Scientist: The target is a plasmid stabilization system protein from Planctomycetota: MKRNAGNVQLLLTDRALADLAEIRTYTAANFGKRQSEKYLDDLESALARIKEQPDLLRHEAQFSATLQFYRVNRHLVVCDRSELAIYVLTVIHGNRDIPSRLNELAPSLADEVEILRGKL

The starting antibody Fv, with heavy (HC) and light (LC) chains each numbered sequentially, is: VH: QVQLVQSGAEVKKPGASVKVSCKAFGYTFRLYYIHWVRQAPGQGLEWVGWIFPFLGTTRYAQKFQGRVTMTRDTSISTAYMELSRLRSDDTAVYYCARAWSESDMYFDSWGQGTMVTVSS VL: DIQMTQSPSSVSASVGDRVTIACQASQYISNYLNWYQQRPGKAPQLLIYKATTLQSGVPSRFSGSGSGTDFTLTINSLQPEDFATYYCQQDATSSLTFGGGTKLEIK

Backbone model:
């Protein structure tokens, strides 16, 4: 299967951006500013890798029939992948009930993806 | 206490390039979009483009494609806009402004502006 | 690109007056319309986003209305500090555009 060599767009939903901000705030409050910056660096590097090599994303049938996933430290990056774009839908802590959380978010995430799709 | 502080006024000759900086304070720099908007003397506002510092991705207004480059240095919370092959009608105040997301591109904080004068 | 047409281009009014400023989009933009105030020599400041939502710290005498293509900014009980130029801006597409501005002069 031929890899898309860096021409795919990677787009973050508002939900995903809020998740990143929450991770920064929680980590800074509980583990200090340096650890918070390190964790954001790890997430940034992970998203850059996903953009460059989308096939690193994995299917997890127990979580979703169509969404793809990438683990970063204690969090799971959740993506909706198409030929032209990868939508980063949310970043969920691994100790959460992933299927339940995805069901909670599904209506709003569908709306967000439609908006982002119109801005490609 | 969100603040965007821009570099000082520039005087350039036609054909030259200018690079304007925008340093962010009081928020997580890499998680917000930075837009650039210009205003020629006595004229209205014109959007130039944006950069998303987390990924370094950019979008430019068609008018500026091929002449503008937007970059950032996350280690010092600074965004840059470089405009090349300057003409007299590039004389304007250049503002940086912050937006939360690609879905919500309203500018809730603005830099003080940088006057760029292009004259022979 | 979506063209944004503001009217009037300028208006003179007295303190205490009610002023309305119109903004028209060349195509449907839902509620993706924002309003800014720019005082002389200053950067613009956000007043209203998503057509009707007042930005934090903006006085309640400012309000926005409309959707689709026709939008209005209203200033009730005009104050001396409201002397400024007002701009609408759409963010419905990936190519952001501003209206031409409305200069409000206080008499």
């Amino acid at each position: 299967m031929k890899r898309n060599a860096g021409n795919v767009q990677l787009l973050l939903t508002d939900r995903a951006l809020a998740d990143l901000a929450e991770i920064r705030t929680y980590t800074a409050a509980n583990f200090g500013k340096r650890q918070s910056e390190k964790y954001l660096d790890d997430l940034e590097s992970a998203l850059a890798r996903i953009k460059e090599q989308p096939d690193l994303l994995r299917h997890e049938a127990q979580f979703s029939a169509t969404l793809q996933f990438y683990r970063v430290n204690r969090h799971l990056v959740v993506c909706d992948r198409s030929e032209l774009a990868i939508y980063v839908l949310t970043v969920i802590h691994g100790n959460r009930d992933i299927p339940s959380r995805l069901n909670e978010l599904a209506p709003s995430l569908a709306d967000e993806v439609e908006i982002l799709r119109g801005k490609l | 206490q969100v603040q965007l502080v821009q570099s000082g006024a520039e005087v350039k000759k036609p054909g030259a390039s200018v690079k304007v900086s925008c340093k962010a304070f009081g928020y997580t720099f890499r998680l917000y979009y930075i837009h650039w908007v210009r205003q020629a003397p006595g004229q209205g506002l014109e959007w130039v483009g944006w950069i998303f510092p987390f990924l370094g991705t950019t979008r430019y207004a068609q008018k500026f494609q091929g002449r503008v480059t937007m970059t950032r240095d996350t280690s010092i919370s600074t965004a840059y806009m470089e405009l090349s092959r300057l003409r007299s009608d590039d004389t304007a105040v250049y503002y940086c402004a912050r937006a939360w997301s690609e879905s919500d591109m309203y500018f809730d904080s603005w830099g003080q502006g940088t006057m760029v004068t292009v004259s022979s | 690109d979506i063209q944004m047409t503001q009217s009037p281009s300028s208006v003179s009014a007295s303190v205490g007056d009610r002023v309305t400023i119109a903004c028209q989009a060349s195509q449907y933009i839902s509620n993706y319309l924002n309003w800014y105030q720019q005082r002389p020599g200053k950067a613009p400041q956000l007043l209203i986003y998503k057509a009707t939502t007042l930005q934090s710290g903006v006085p309640s005498r400012f309000s926005g209305s409309g959707s689709g293509t026709d939008f209005t900014l209203t200033i009730n009980s005009l104050q001396p500090e409201d002397f400024a130029t007002y701009y609408c801006q759409q963010d419905a597409t990936s190519s952001l555009t501003f209206g031409g501005g409305t200069k409000l002069e206080i008499k």

Colleague: Every structure and effect here is predicted by computation rather than measured.

Scientist: The first round puts HC S to D at position 101 with S to A at 103. Would the binder hold on more firmly?

Colleague: No, less firmly, by prediction. HC S101 hydrogen-bonds to target D14, whereas aspartate sets one negative charge beside another. Repulsion probably outweighs HC A103's new backbone bond to target K119, though the edits aren't separated. The start remains our reference.

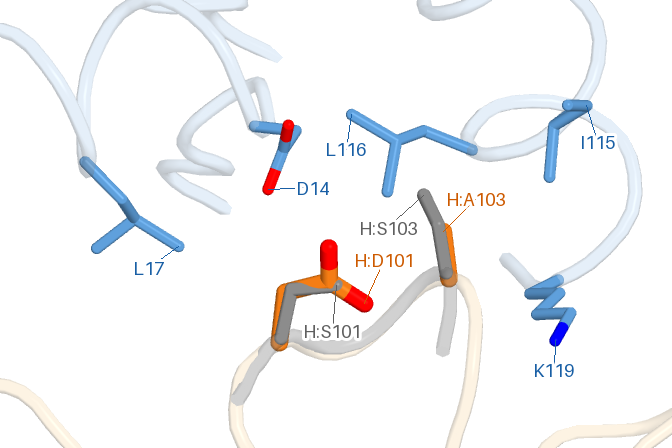
HC S to D at 101 and S to A at 103, old side chains gray and new orange, with target residues including D14 and K119 in blue. Dashes in these pictures mark polar contacts in a single prediction; some don't hold up in repeat predictions, and the text doesn't count them.

Scientist: Any binding penalty from HC F to T at position 52?

Colleague: Yes, a predicted penalty. The phenylalanine rests against target L12 and L17, while threonine makes no steady contact. It is probably too small and polar for those leucines.

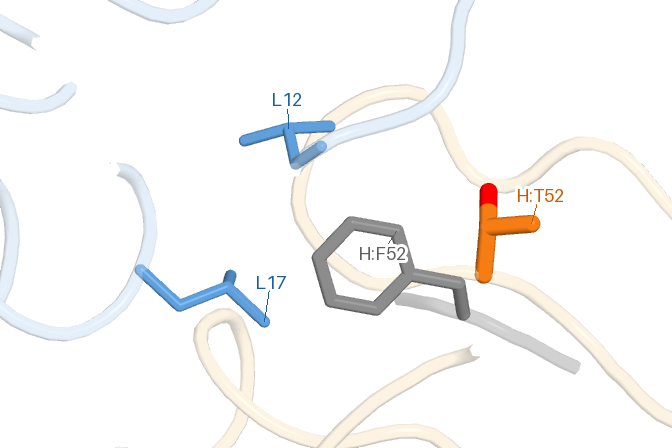
HC F to T at 52, with target L12 and L17.

Scientist: Does HC R to G at position 30, with F to Y at 54, improve binding, or is it a liability?

Colleague: It's a large predicted liability. HC R30 forms salt bridges with target E37, D41 and E44, and HC F54 nestles among target L20, L43 and L47. Glycine removes the charge, and tyrosine brings a hydroxyl to a greasy patch. Either could hurt, but the variant cannot be placed reliably, so its contacts are unknown.

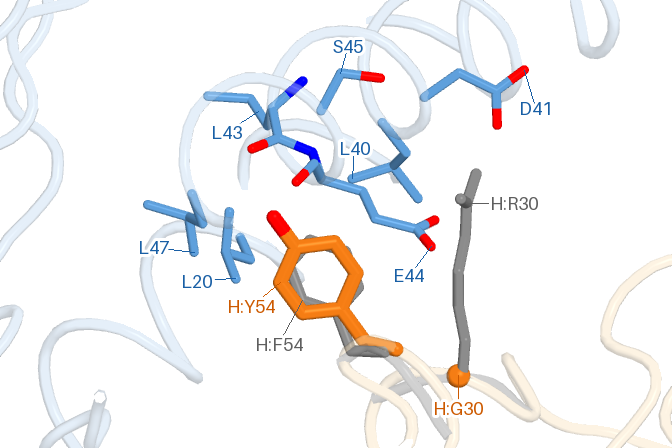
HC R to G at 30 and F to Y at 54, laid onto the reference pose, with target L20, D41, L43 and E44.

Scientist: Take HC W to Y at position 100 and LC S to N at 94. Does that retain, exceed or fall short of the reference's binding?

Colleague: It exceeds it in the prediction and becomes the reference. The HC ring shifts from target L17 and A18 onto D14. LC N94 still touches target K119 and adds hydrogen bonds to the backbone of K119 and L120, plausibly because its amide reaches farther. Neither edit can take sole credit.

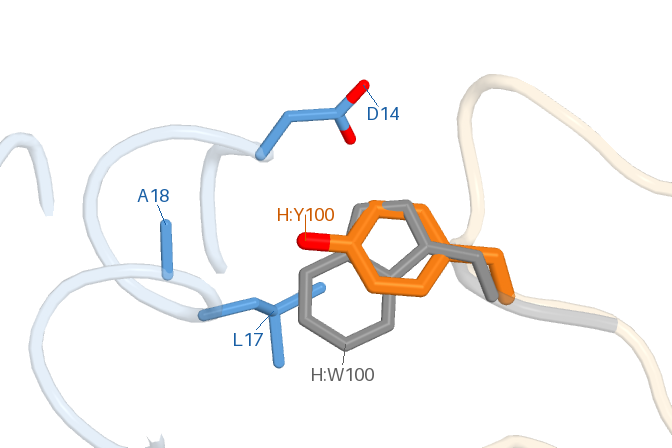
HC W to Y at 100, with target D14, L17 and A18.

Scientist: Is binding diminished with HC D to Y at position 104?

Colleague: No, predicted binding is enhanced, and the edit is carried forward. The aspartate sits near target D14, like charge against like. Tyrosine removes that charge and leans on target I115, as LC Y32 now does too. Both less repulsion and more hydrophobic contact may help.

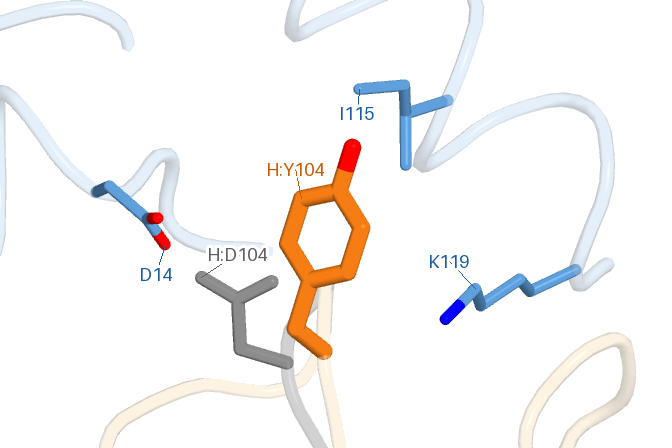
HC D to Y at 104, with target D14, I115 and K119.

Scientist: True or false: HC Y to W at position 100, with Y to L at 104, makes a weaker binder.

Colleague: True, it is predicted to weaken. HC W100 returns to target L17 and A18, giving up tyrosine's contact with D14 and its bond to the A18 backbone. HC L104 loses target I115, suggesting that leucine cannot stand in for the ring, though either edit could be responsible.

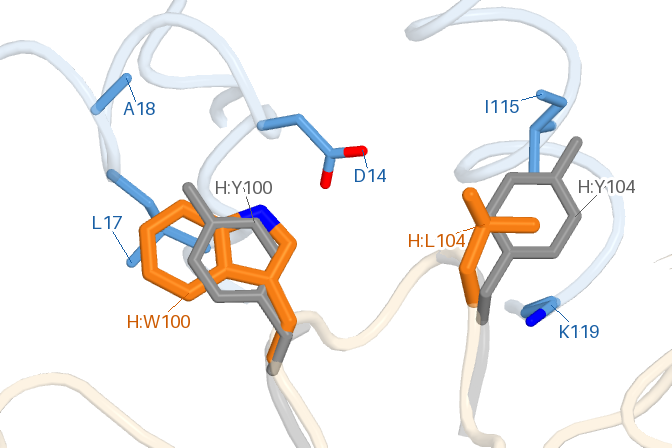
HC Y to W at 100 and Y to L at 104, with target D14, A18 and I115.

Scientist: With HC F to I at position 52, would the hold be firmer?

Colleague: No, the modelled hold is about the same, so the reference stays. Isoleucine only grazes target L12 and L17, but HC F54 and L55 pick up target L47 and A48. Unlike threonine, it keeps this spot fully hydrophobic, which may be enough.

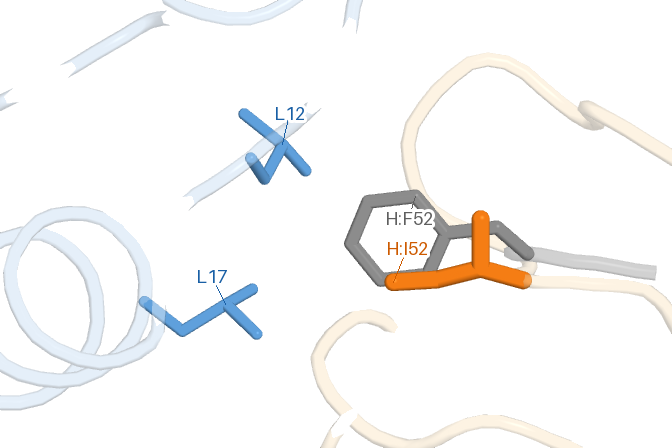
HC F to I at 52, with target L12 and L17.

Scientist: Any penalty from HC T to N at position 28, S to N at 101 and S to T at 103?

Colleague: Yes, a large one is predicted. HC N28 loses the hydrogen bond to target R24. HC N101 still bonds to target D14, and HC T103 reaches target I115, but HC Y100 and Y104 lose their packing on those same residues. The larger side chains may displace their neighbours.

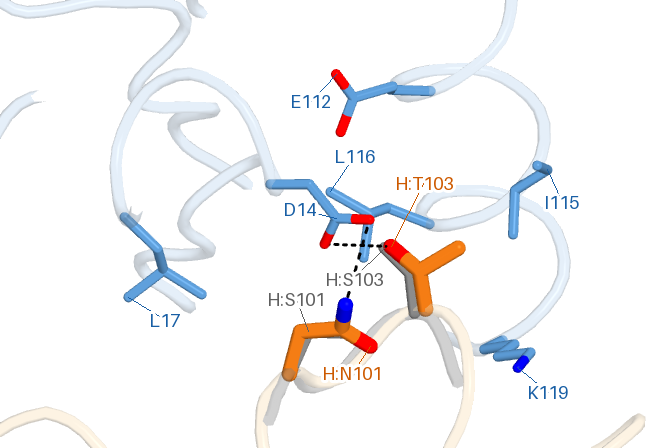
HC S to N at 101 and S to T at 103, with target D14, I115 and K119.

Scientist: Is HC S to T at position 101, with S to V at 103, an improvement or a liability?

Colleague: A large liability, as computed. Both keep the serines' hydrogen bonds and add contacts, HC T101 with target D14 and L17, HC V103 with target D14, I115 and L116. Yet HC Y100 and Y104 again lose their packing, which suggests crowding within the loop.

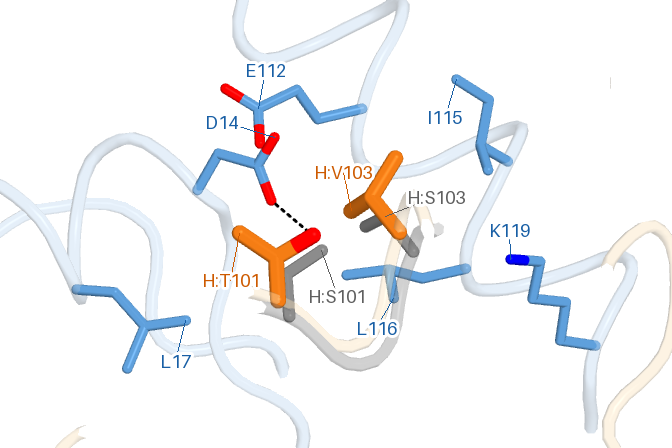
HC S to T at 101 and S to V at 103, with target D14, L17, I115 and L116.

Scientist: This round has HC Y to S at position 33, HC S to K at 101 and LC S to T at 95. How does it compare with the reference?

Colleague: Its predicted binding falls short. HC K101 touches target D14 without serine's hydrogen bond, and HC Y100 slips off D14. The other edited positions have no steady target contact before or after, so any effect of theirs is presumably indirect.

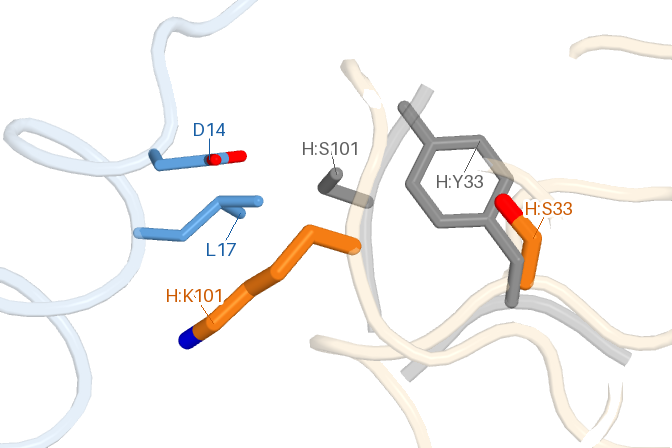
HC S to K at 101 and Y to S at 33, with target D14 and L17.

Scientist: Is binding diminished by HC E to Q at position 102, HC S to T at 103 and LC A to R at 92?

Colleague: No, it is predicted to be enhanced, and this becomes the reference. Where glutamate hardly engages, HC Q102 lies against target L11 and makes a backbone bond to K119. HC T103 keeps its own backbone bond to target K119, hydrogen-bonds to D14 and touches I115, fitting work for a hydroxyl and a methyl. LC R92, like alanine, only brushes the target. The credit belongs to the set.

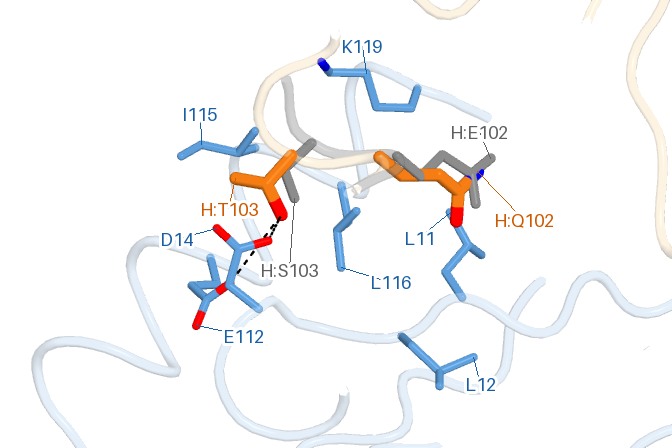
HC E to Q at 102 and S to T at 103, with target L11, D14, I115 and K119.

Scientist: True or false: HC S to N at position 101, alone, weakens binding.

Colleague: True, in the prediction. Asparagine preserves the bond to target D14 and presses against it, but HC Y100 loses D14 and HC M105 loses target K119. This position seems to need smallness as well as a hydrogen bond.

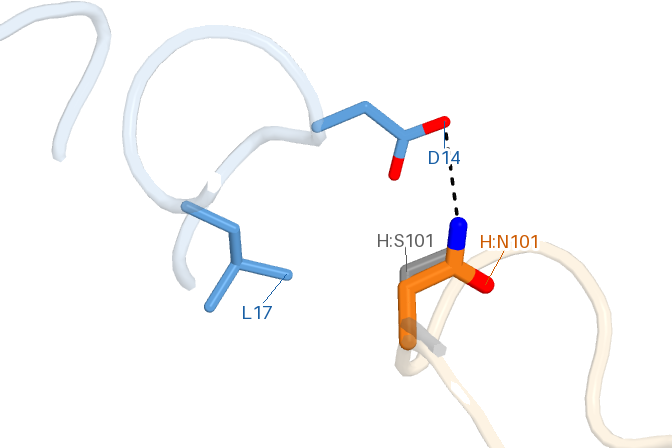
HC S to N at 101, with target D14 and L17.

Scientist: Would HC T to K at position 103, with LC D to Y at 91, give a firmer hold?

Colleague: No, a looser one is expected. HC K103 gains salt bridges to target D14 and E112, and LC Y91 keeps the backbone bond to target K119. However, HC Q102 and M105 both let go of K119, which may cost more than the new charge pairs return.

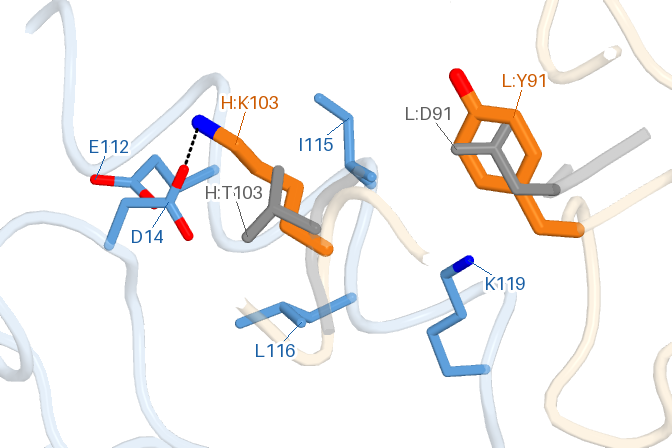
HC T to K at 103 and LC D to Y at 91, with target D14, E112 and K119.

Scientist: Any penalty from HC T to S at position 28?

Colleague: None predicted, and no bonus either, so threonine stays. Serine makes the same hydrogen bond and contact with target R24, suggesting that the methyl is dispensable.

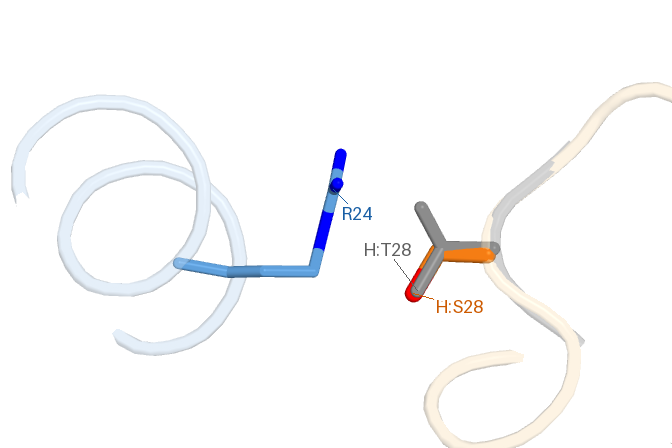
HC T to S at 28, with target R24.

Scientist: Do HC T to F at position 28, HC S to K at 101 and LC R to K at 92 help or hinder?

Colleague: Together they hinder predicted binding. HC F28 reaches target L40 but loses the hydrogen bond to R24. HC K101 forms a salt bridge with target D14, and LC K92 a backbone bond with target K119, while HC Y100 and Q102 lose those respective partners. The losses apparently dominate.

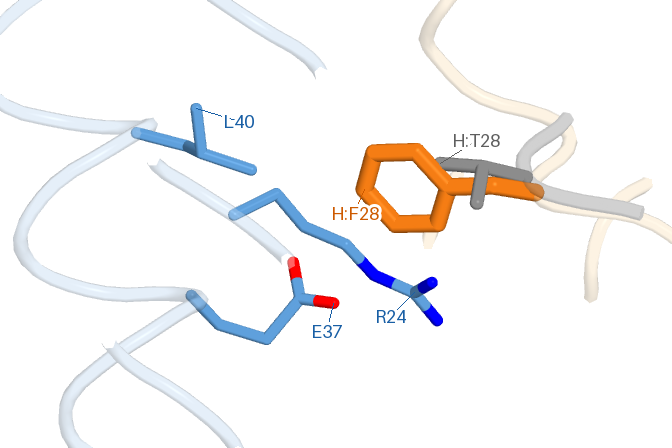
HC T to F at 28, with target R24, E37 and L40.

Scientist: Which design is best overall?

Colleague: The reference from round eleven, carrying HC Y100, Q102, T103 and Y104 with LC R92 and N94. It is predicted to bind far better than the start, with a confidently modelled interface: VH: QVQLVQSGAEVKKPGASVKVSCKAFGYTFRLYYIHWVRQAPGQGLEWVGWIFPFLGTTRYAQKFQGRVTMTRDTSISTAYMELSRLRSDDTAVYYCARAYSQTYMYFDSWGQGTMVTVSS VL: DIQMTQSPSSVSASVGDRVTIACQASQYISNYLNWYQQRPGKAPQLLIYKATTLQSGVPSRFSGSGSGTDFTLTINSLQPEDFATYYCQQDRTNSLTFGGGTKLEIK

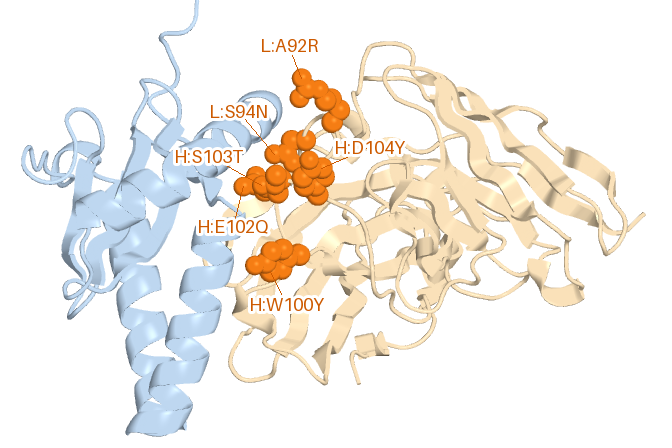
The whole final complex, target pale blue and binder pale orange, with side chains that differ from the start as orange spheres.

Scientist: What does this target want from a binder?

Colleague: The predictions favor positive HC R30 against target E37, D41 and E44, hydrophobic residues at HC 31, 52 and 54 against the target's leucines, and a small hydroxyl at HC 28 for target R24. Around target D14 and I115, they favor serine at HC 101 and tyrosines at HC 100 and 104. Polar HC Q102, HC T103 and LC N94 engage target K119, though each is supported only in combination.

They disfavor negative charge beside target D14, anything bulkier than serine at HC 101, a small polar residue at HC 52, and losing HC R30 and F54 together. An added contact, even a salt bridge, tends not to pay when neighbouring residues lose theirs.